Client: The target is a DUF3828 domain-containing protein from Chelatococcus.

Target sequence: MNMVGLSRRTFLAAVALVSSAPAMAAAGEPDAVVRAIYDRAAQGQGDEGGMFLFDEAVRRRNFSSALDALWRKAEAIAEANDEPVLDFDPVTNSQDPDVKSFTVASEARTDATALLAVTLTGRFTERARAADAVVRYVLILEDGSWRIDDLRGSVDGEAWSLREILKQRSGE

Starting minibinder: SEEEEKKAEAALGMLFYVLVVLSDALGDMDDPDETLKKLRELIAAIEKFVAENDPNPRDARNLQALKDVIQAIIDRAEAAQ

Structure prediction before any mutation:
């Protein structure tokens, strides 16, 4: 029983239990940043429920200065080549956004950093792997505001990091 | 001082490293026993860092907070067996 009892389902339940603990103090300020984006996605706002990070105003409001600088550098190179900075939407982890609903779980928190997991449910599509429906956010407290410093996800078990993608595209 | 600045820089690097490693471990759902092994190794890495670098009290408290979160995940997964 012991070795069989630590199945993927059992492990997911243990992670979900820790992650679902409610934020009891002031409404989890780092998760408010993320919820605002996904509320818009679930309402079908923006470019058909996605592509929010392609809007400079969204980045200036929500990105850390370091992540924004990486985006601007990669964007300048892409623009010189008449290309978009990215070929997918990191927020929805897709090329065709499809968010019906979402949940946000706090996986780690310090006084100046946070790791949040967003789990997505689509209206029409299902992901082959449960992990591919999760986008993780690294946030930092910068100048009194919680800022996104990285997004991380996976496709078919292959992890991606927005920060690493932008570094590669900026020639770093 | 320069020594204090280097300690703070190292501790910030360790905090981000821990978050990245934790994100990667939690993203790999295929092998729960391997994931738990990685989490135990991450706790050990934090302990080694603290012993070797003597971080200031704020950074030590933040690293301890991350250890506590990781240990809580391990404990709940083991309790579900």
């Amino acid at each position: 029983m012991n070795m069989v009892g630590l199945s993927r389902r059992t492990f997911l339940a243990a992670v979900a239990l820790v992650s679902s603990a409610p934020a009891m103090a002031a409404a989890g300020e780092p998760d408010a940043v993320v919820r605002a984006i996904y509320d818009r996605a679930a309402q079908g706002q923006g470019d058909e429920g996605g592509m929010f990070l392609f809007d400079e105003a969204v980045r200036r409001r929500n990105f850390s200065s370091a992540l924004d600088a990486l985006w601007r550098k990669a964007e300048a190179i892409a623009e010189a080549n008449d290309e978009p900075v990215l070929d997918f939407d990191p927020v929805t982890n897709s090329q065709d956004p499809d968010v019906k609903s979402f949940t946000v779980a706090s996986e780690a928190r310090t006084d100046a950093t946070a790791l949040l997991a967003v789990t997505l449910t689509g209206r029409f599509t299902e992901r082959a792997r449960a992990a591919d429906a999760v986008v993780r956010y690294v946030l930092i407290l910068e100048d009194g505001s919680w800022r996104i410093d990285d997004l991380r996800g996976s496709v078919d078990g292959e992890a991606w990091s927005l920060r690493e993608i932008l570094k590669q595209r900026s020639g770093e | 001082s320069e020594e204090e600045e280097k300690k703070a820089e190292a501790a910030l690097g360790m905090l981000f490293y821990v978050l990245v490693v934790l994100s990667d471990a939690l993203g790999d759902m295929d092998d729960p026993d391997e994931t738990l092994k990685k989490l135990r190794e991450l706790i050990a890495a934090i302990e080694k860092f603290v012993a070797e670098n003597d971080p200031n009290p704020r950074d030590a408290r933040n690293l301890q907070a991350l250890k506590d979160v990781i240990q809580a995940i391990i404990d709940r997964a083991e309790a579900a067996q």

Consultant: Every structure and effect discussed here comes from a computational prediction, not a measurement.

Client: What does the replacement I73->Y do in the binder's helix 3?

Consultant: It is predicted to bind much more tightly. Isoleucine touches target V18. Tyrosine also reaches V15 and S19, and hydrogen-bonds to S19 and the target's E107 backbone. Its long, hydroxyl-tipped ring seems to suit this partly greasy, partly polar patch. This variant becomes the parent sequence.

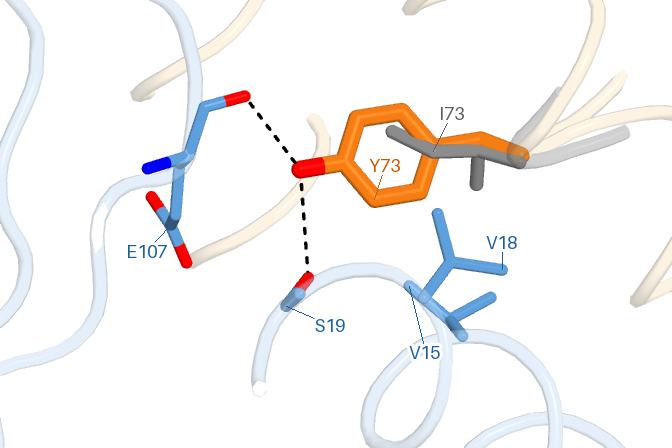
I73->Y, with the old side chain gray, the new one orange, and target V15, V18, S19 and E107 blue. Each close-up shows one of several predicted models, with close polar atoms joined by dashes; the text follows the consensus of the predictions, so the two can differ.

Client: And N62->M, in the same helix?

Consultant: A large predicted loss. Asparagine lies against target T110 and hydrogen-bonds to D111. With methionine, the model cannot place the binder reliably, perhaps because a longer, nonpolar side chain cannot supply that bond. N62 stays.

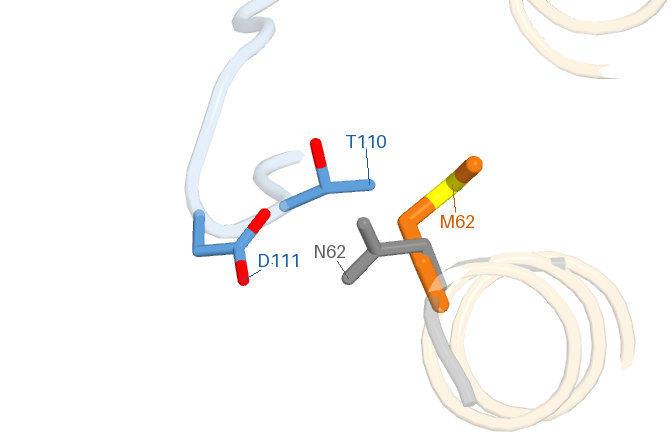
N62->M, overlaid on the parent's pose beside target T110 and D111.

Client: How about V69->H, further along helix 3?

Consultant: That is computed to be unfavorable. Valine only grazes target E107, while histidine meets A108 and hydrogen-bonds to the R109 backbone. These added contacts don't explain the loss, and the parent sequence keeps valine.

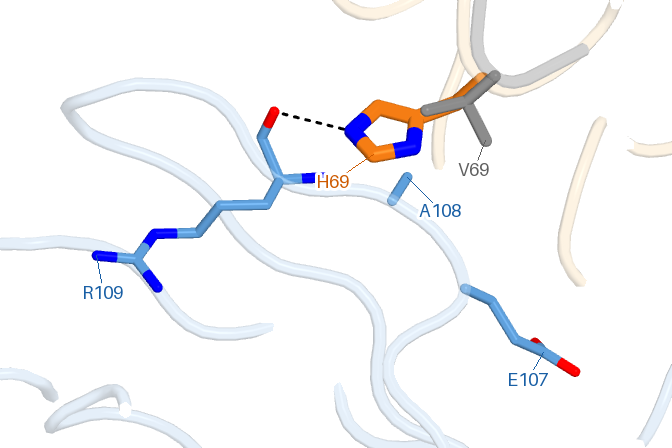
V69->H near target E107, A108 and R109.

Client: What happens with F16->V in helix 1?

Consultant: It makes a far better predicted binder. Phenylalanine rests against target T113, V138 and I140; valine only brushes these and D149. However, binder L15 now meets target T113, and binder L19 meets T113 and A114, although binder D30 loses its salt bridge to target R129. Removing the ring may let neighboring residues settle closer. V16 joins Y73 in the parent sequence.

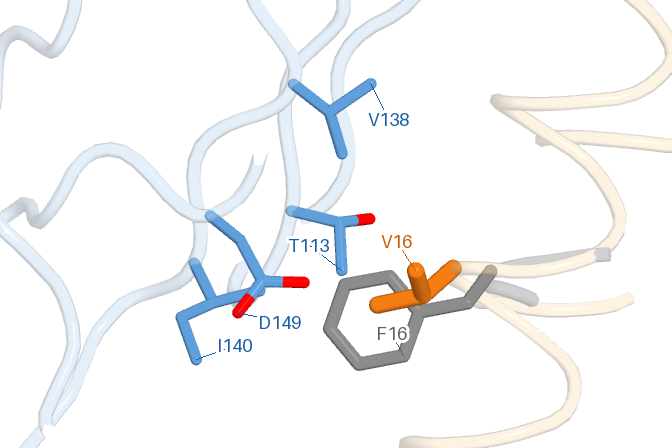
F16->V with target T113, V138, I140 and D149.

Client: And L22->G, also in helix 1?

Consultant: By the model, it is much less likely to bind. Leucine sits against L115 on a target strand, and with glycine no dependable pose emerges. Glycine removes that hydrophobic contact and may also loosen the helix. L22 stays.

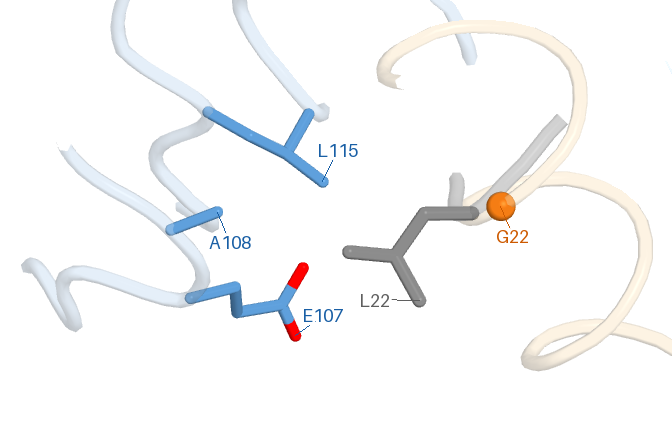
L22->G, overlaid on the parent's pose beside target E107, A108 and L115.

Client: Back at binder position 62, what about N62->Y?

Consultant: It is predicted to bind far more weakly. The parent's asparagine touches target T110 and hydrogen-bonds to the D111 backbone; with tyrosine, the binder's placement is uncertain. As with methionine, a larger side chain probably fits poorly against this loop, so asparagine remains.

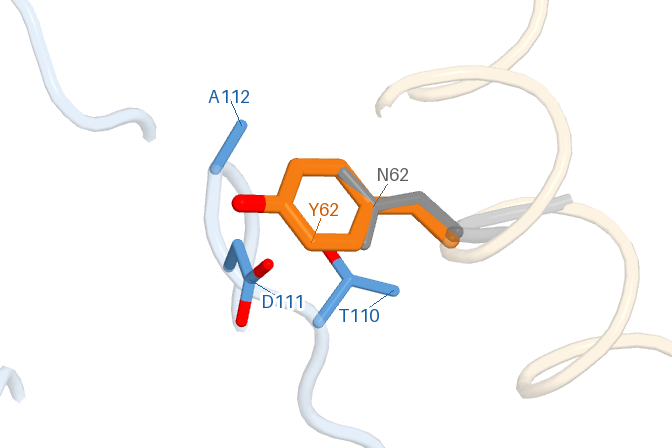
N62->Y, overlaid on the parent's pose beside target T110, D111 and A112.

Client: How does the round with S23->N in helix 1 go?

Consultant: It is computed to be strongly unfavorable. Serine touches target L115. Asparagine adds R136 and R152, but the binder shifts and its L19 loses contact with target V138. There may be room here for only a small side chain, and serine is retained.

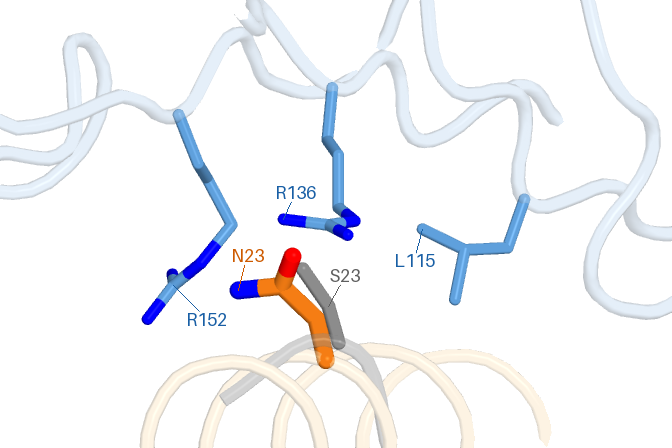
S23->N with target L115, R136 and R152, the parent overlaid on the new pose.

Client: What does V16->H do?

Consultant: It gives a poorer predicted binder. Where valine makes only light contacts, histidine presses against target D149 and hydrogen-bonds to it, and binder D30 regains its salt bridge to target R129. Together with phenylalanine's result, this suggests that a ring suits the position less well than a compact side chain. V16 stays.

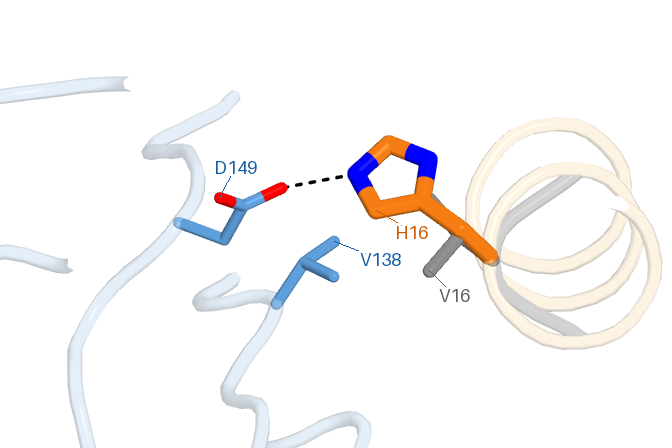
V16->H with target V138 and D149, the parent overlaid on the new pose.

Client: And R58->G in helix 3?

Consultant: The predicted loss is large. In the parent sequence, arginine only skims target D111 and L141, and glycine makes no lasting contact. Such light contacts hardly explain so much; glycine may destabilize the helix or remove a broader attraction to acidic D111. Arginine is kept.

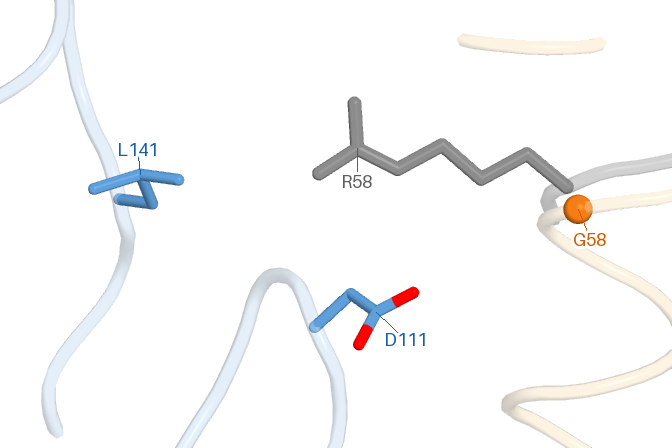
R58->G near target D111 and L141.

Client: What about V20->Y in helix 1?

Consultant: Predicted binding is essentially unchanged. Valine grazes target V138 and R152, whereas tyrosine lies against both and hydrogen-bonds to D149 and R163. The salt bridge from binder D30 to target R129 also returns. The extra contacts bring no clear benefit, so V20 stays.

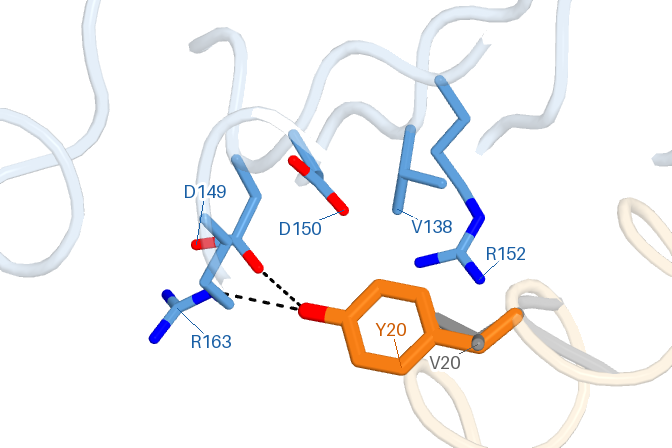
V20->Y with target V138, D149, D150, R152 and R163, the parent overlaid on the new pose.

Client: How does L66->M in helix 3 fare?

Consultant: It is computed to be neutral. Leucine contacts target T110, and methionine contacts A108 instead, apparently an even trade between similarly sized hydrophobic side chains. The parent sequence keeps leucine.

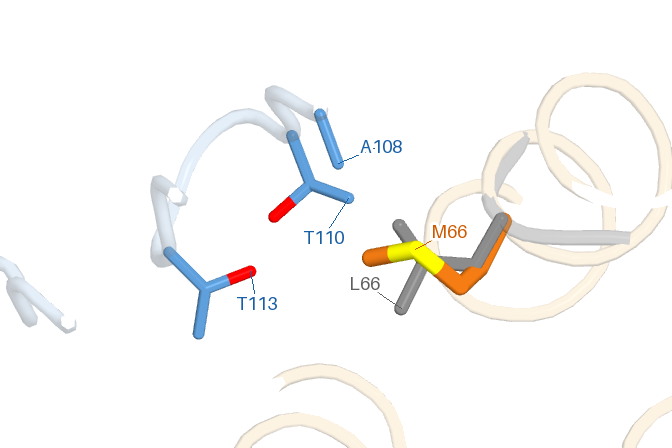
L66->M with target A108, T110 and T113, the parent overlaid on the new pose.

Client: And L26->W in helix 1?

Consultant: This variant is predicted to bind more weakly. Leucine leans on target E107, and tryptophan reaches L115 as well. Meanwhile, binder L22 loses target L115, and binder Y73 loses its hydrogen bond to the E107 backbone. The bulky ring seems to displace its neighbors, and the replacement is dropped.

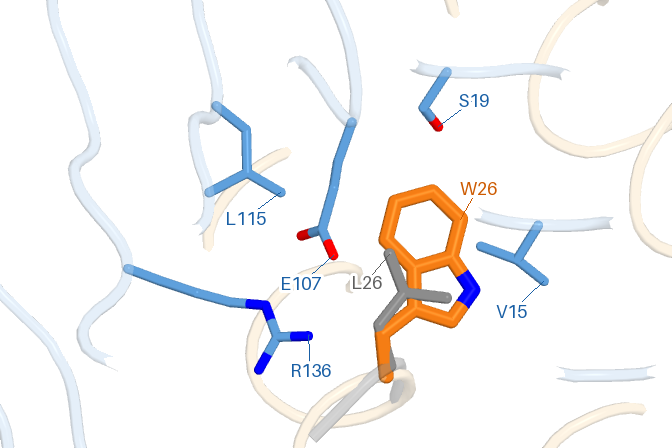
L26->W with target V15, S19, E107, L115 and R136, the parent overlaid on the new pose.

Client: What comes of L15->Q, earlier in that helix?

Consultant: A predicted gain. Glutamine keeps leucine's contact with target T113 and adds a hydrogen bond to T110, while binder N62 now also nestles against target D111. An amide plausibly suits these polar threonines better than a hydrocarbon does. Q15 enters the parent sequence.

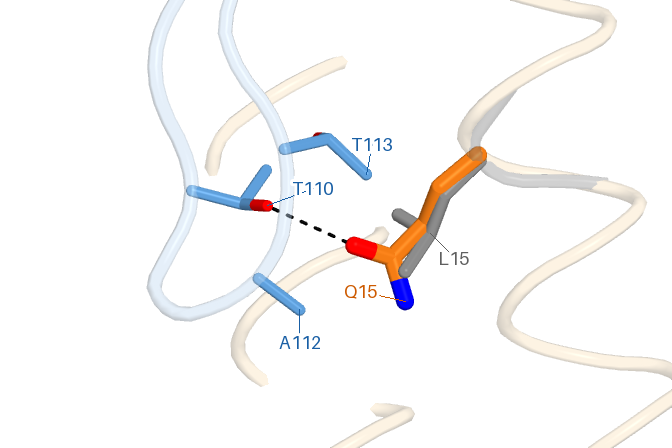
L15->Q with target T110, A112 and T113, the parent overlaid on the new pose.

Client: What about P32->W in helix 2?

Consultant: It is about as likely to bind, by the model. Proline has no persistent target contact in the parent sequence, while tryptophan meets target S7, R8 and F11. Covering that patch seems to add little, so proline stays.

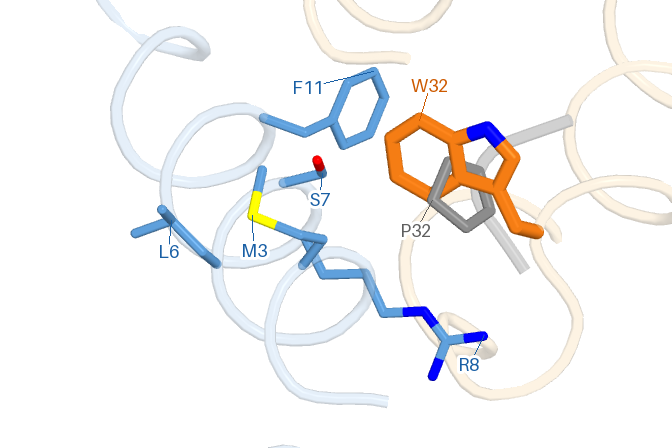
P32->W near target M3, L6, S7, R8 and F11.

Client: How does the round with L22->F turn out?

Consultant: There is no clear predicted gain or loss. Phenylalanine keeps leucine's contact with target L115 and adds A108, but the binder moves and its Y73 loses the hydrogen bond to the target's E107 backbone. These effects may cancel. Given glycine's result, the position seems to need hydrophobic bulk, which the retained leucine supplies.

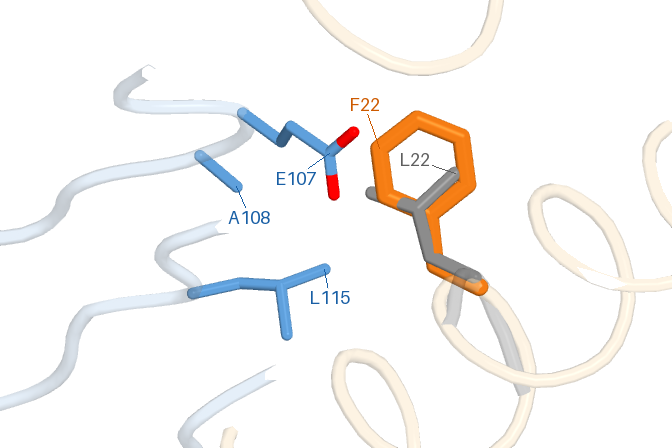
L22->F with target E107, A108 and L115.

Client: And G27->Q in helix 1?

Consultant: Computed binding stays about level. Glycine only brushes target A131 and R136. Glutamine adds equally faint contacts with G153, S154 and A159 as the pose shifts, apparently gaining no firm hold. Glycine remains.

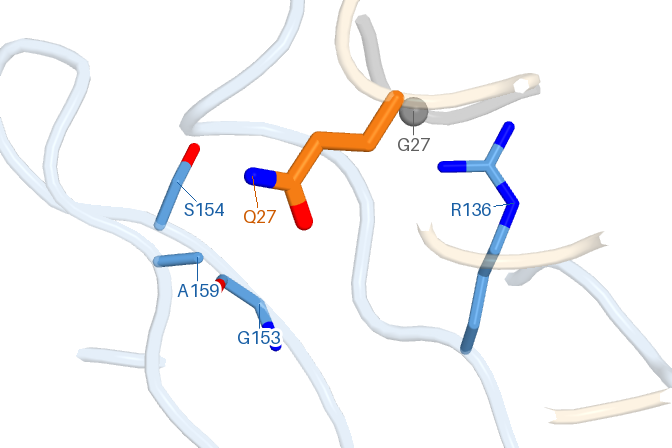
G27->Q near target R136, G153, S154 and A159.

Client: Which design comes out best overall?

Consultant: The one carrying L15->Q + F16->V + I73->Y. It is predicted to bind much more tightly than the start, with a confidently modelled interface.

Its sequence: SEEEEKKAEAALGMQVYVLVVLSDALGDMDDPDETLKKLRELIAAIEKFVAENDPNPRDARNLQALKDVIQAYIDRAEAAQ

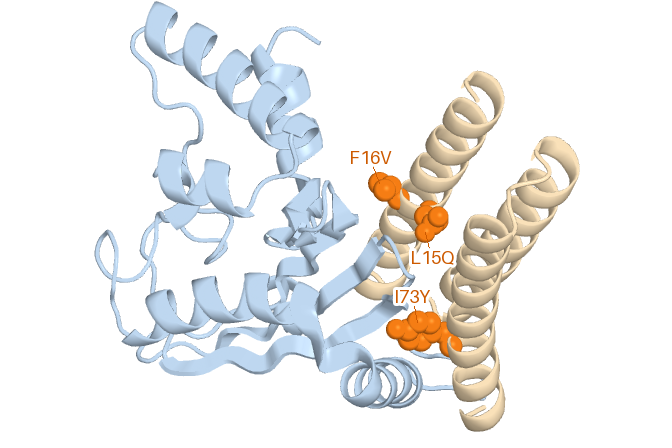
The final complex, with the target pale blue, the binder pale orange and the side chains from L15->Q + F16->V + I73->Y as orange spheres.

Client: So what does this target want from a binder?

Consultant: The predictions favor an interface carried by binder helices 1 and 3. On helix 1, they favor hydrophobic L19 and L22 and a small S23 against target L115, a compact valine at 16, and leucine at 26 beside target E107. Polar contacts flank these: binder Q15 hydrogen-bonds to target T110, and binder D24 pairs with target R152.

On helix 3, they favor tyrosine at 73, reaching target V15 and the E107 backbone, asparagine at 62 against the target's T110 and D111, and arginine at 58. Binder position 66 accepts leucine or methionine. Binder R61 forms a salt bridge with target D111, though its role, like those of binder L19 and D24, rests on modelled contacts alone.

They disfavor glycine at binder positions 22 and 58, rings at 16, and the larger side chains tried at 23, 26, 62 and 69. Extra contacts alone do not assure a predicted gain, particularly when they cost a neighboring residue its own.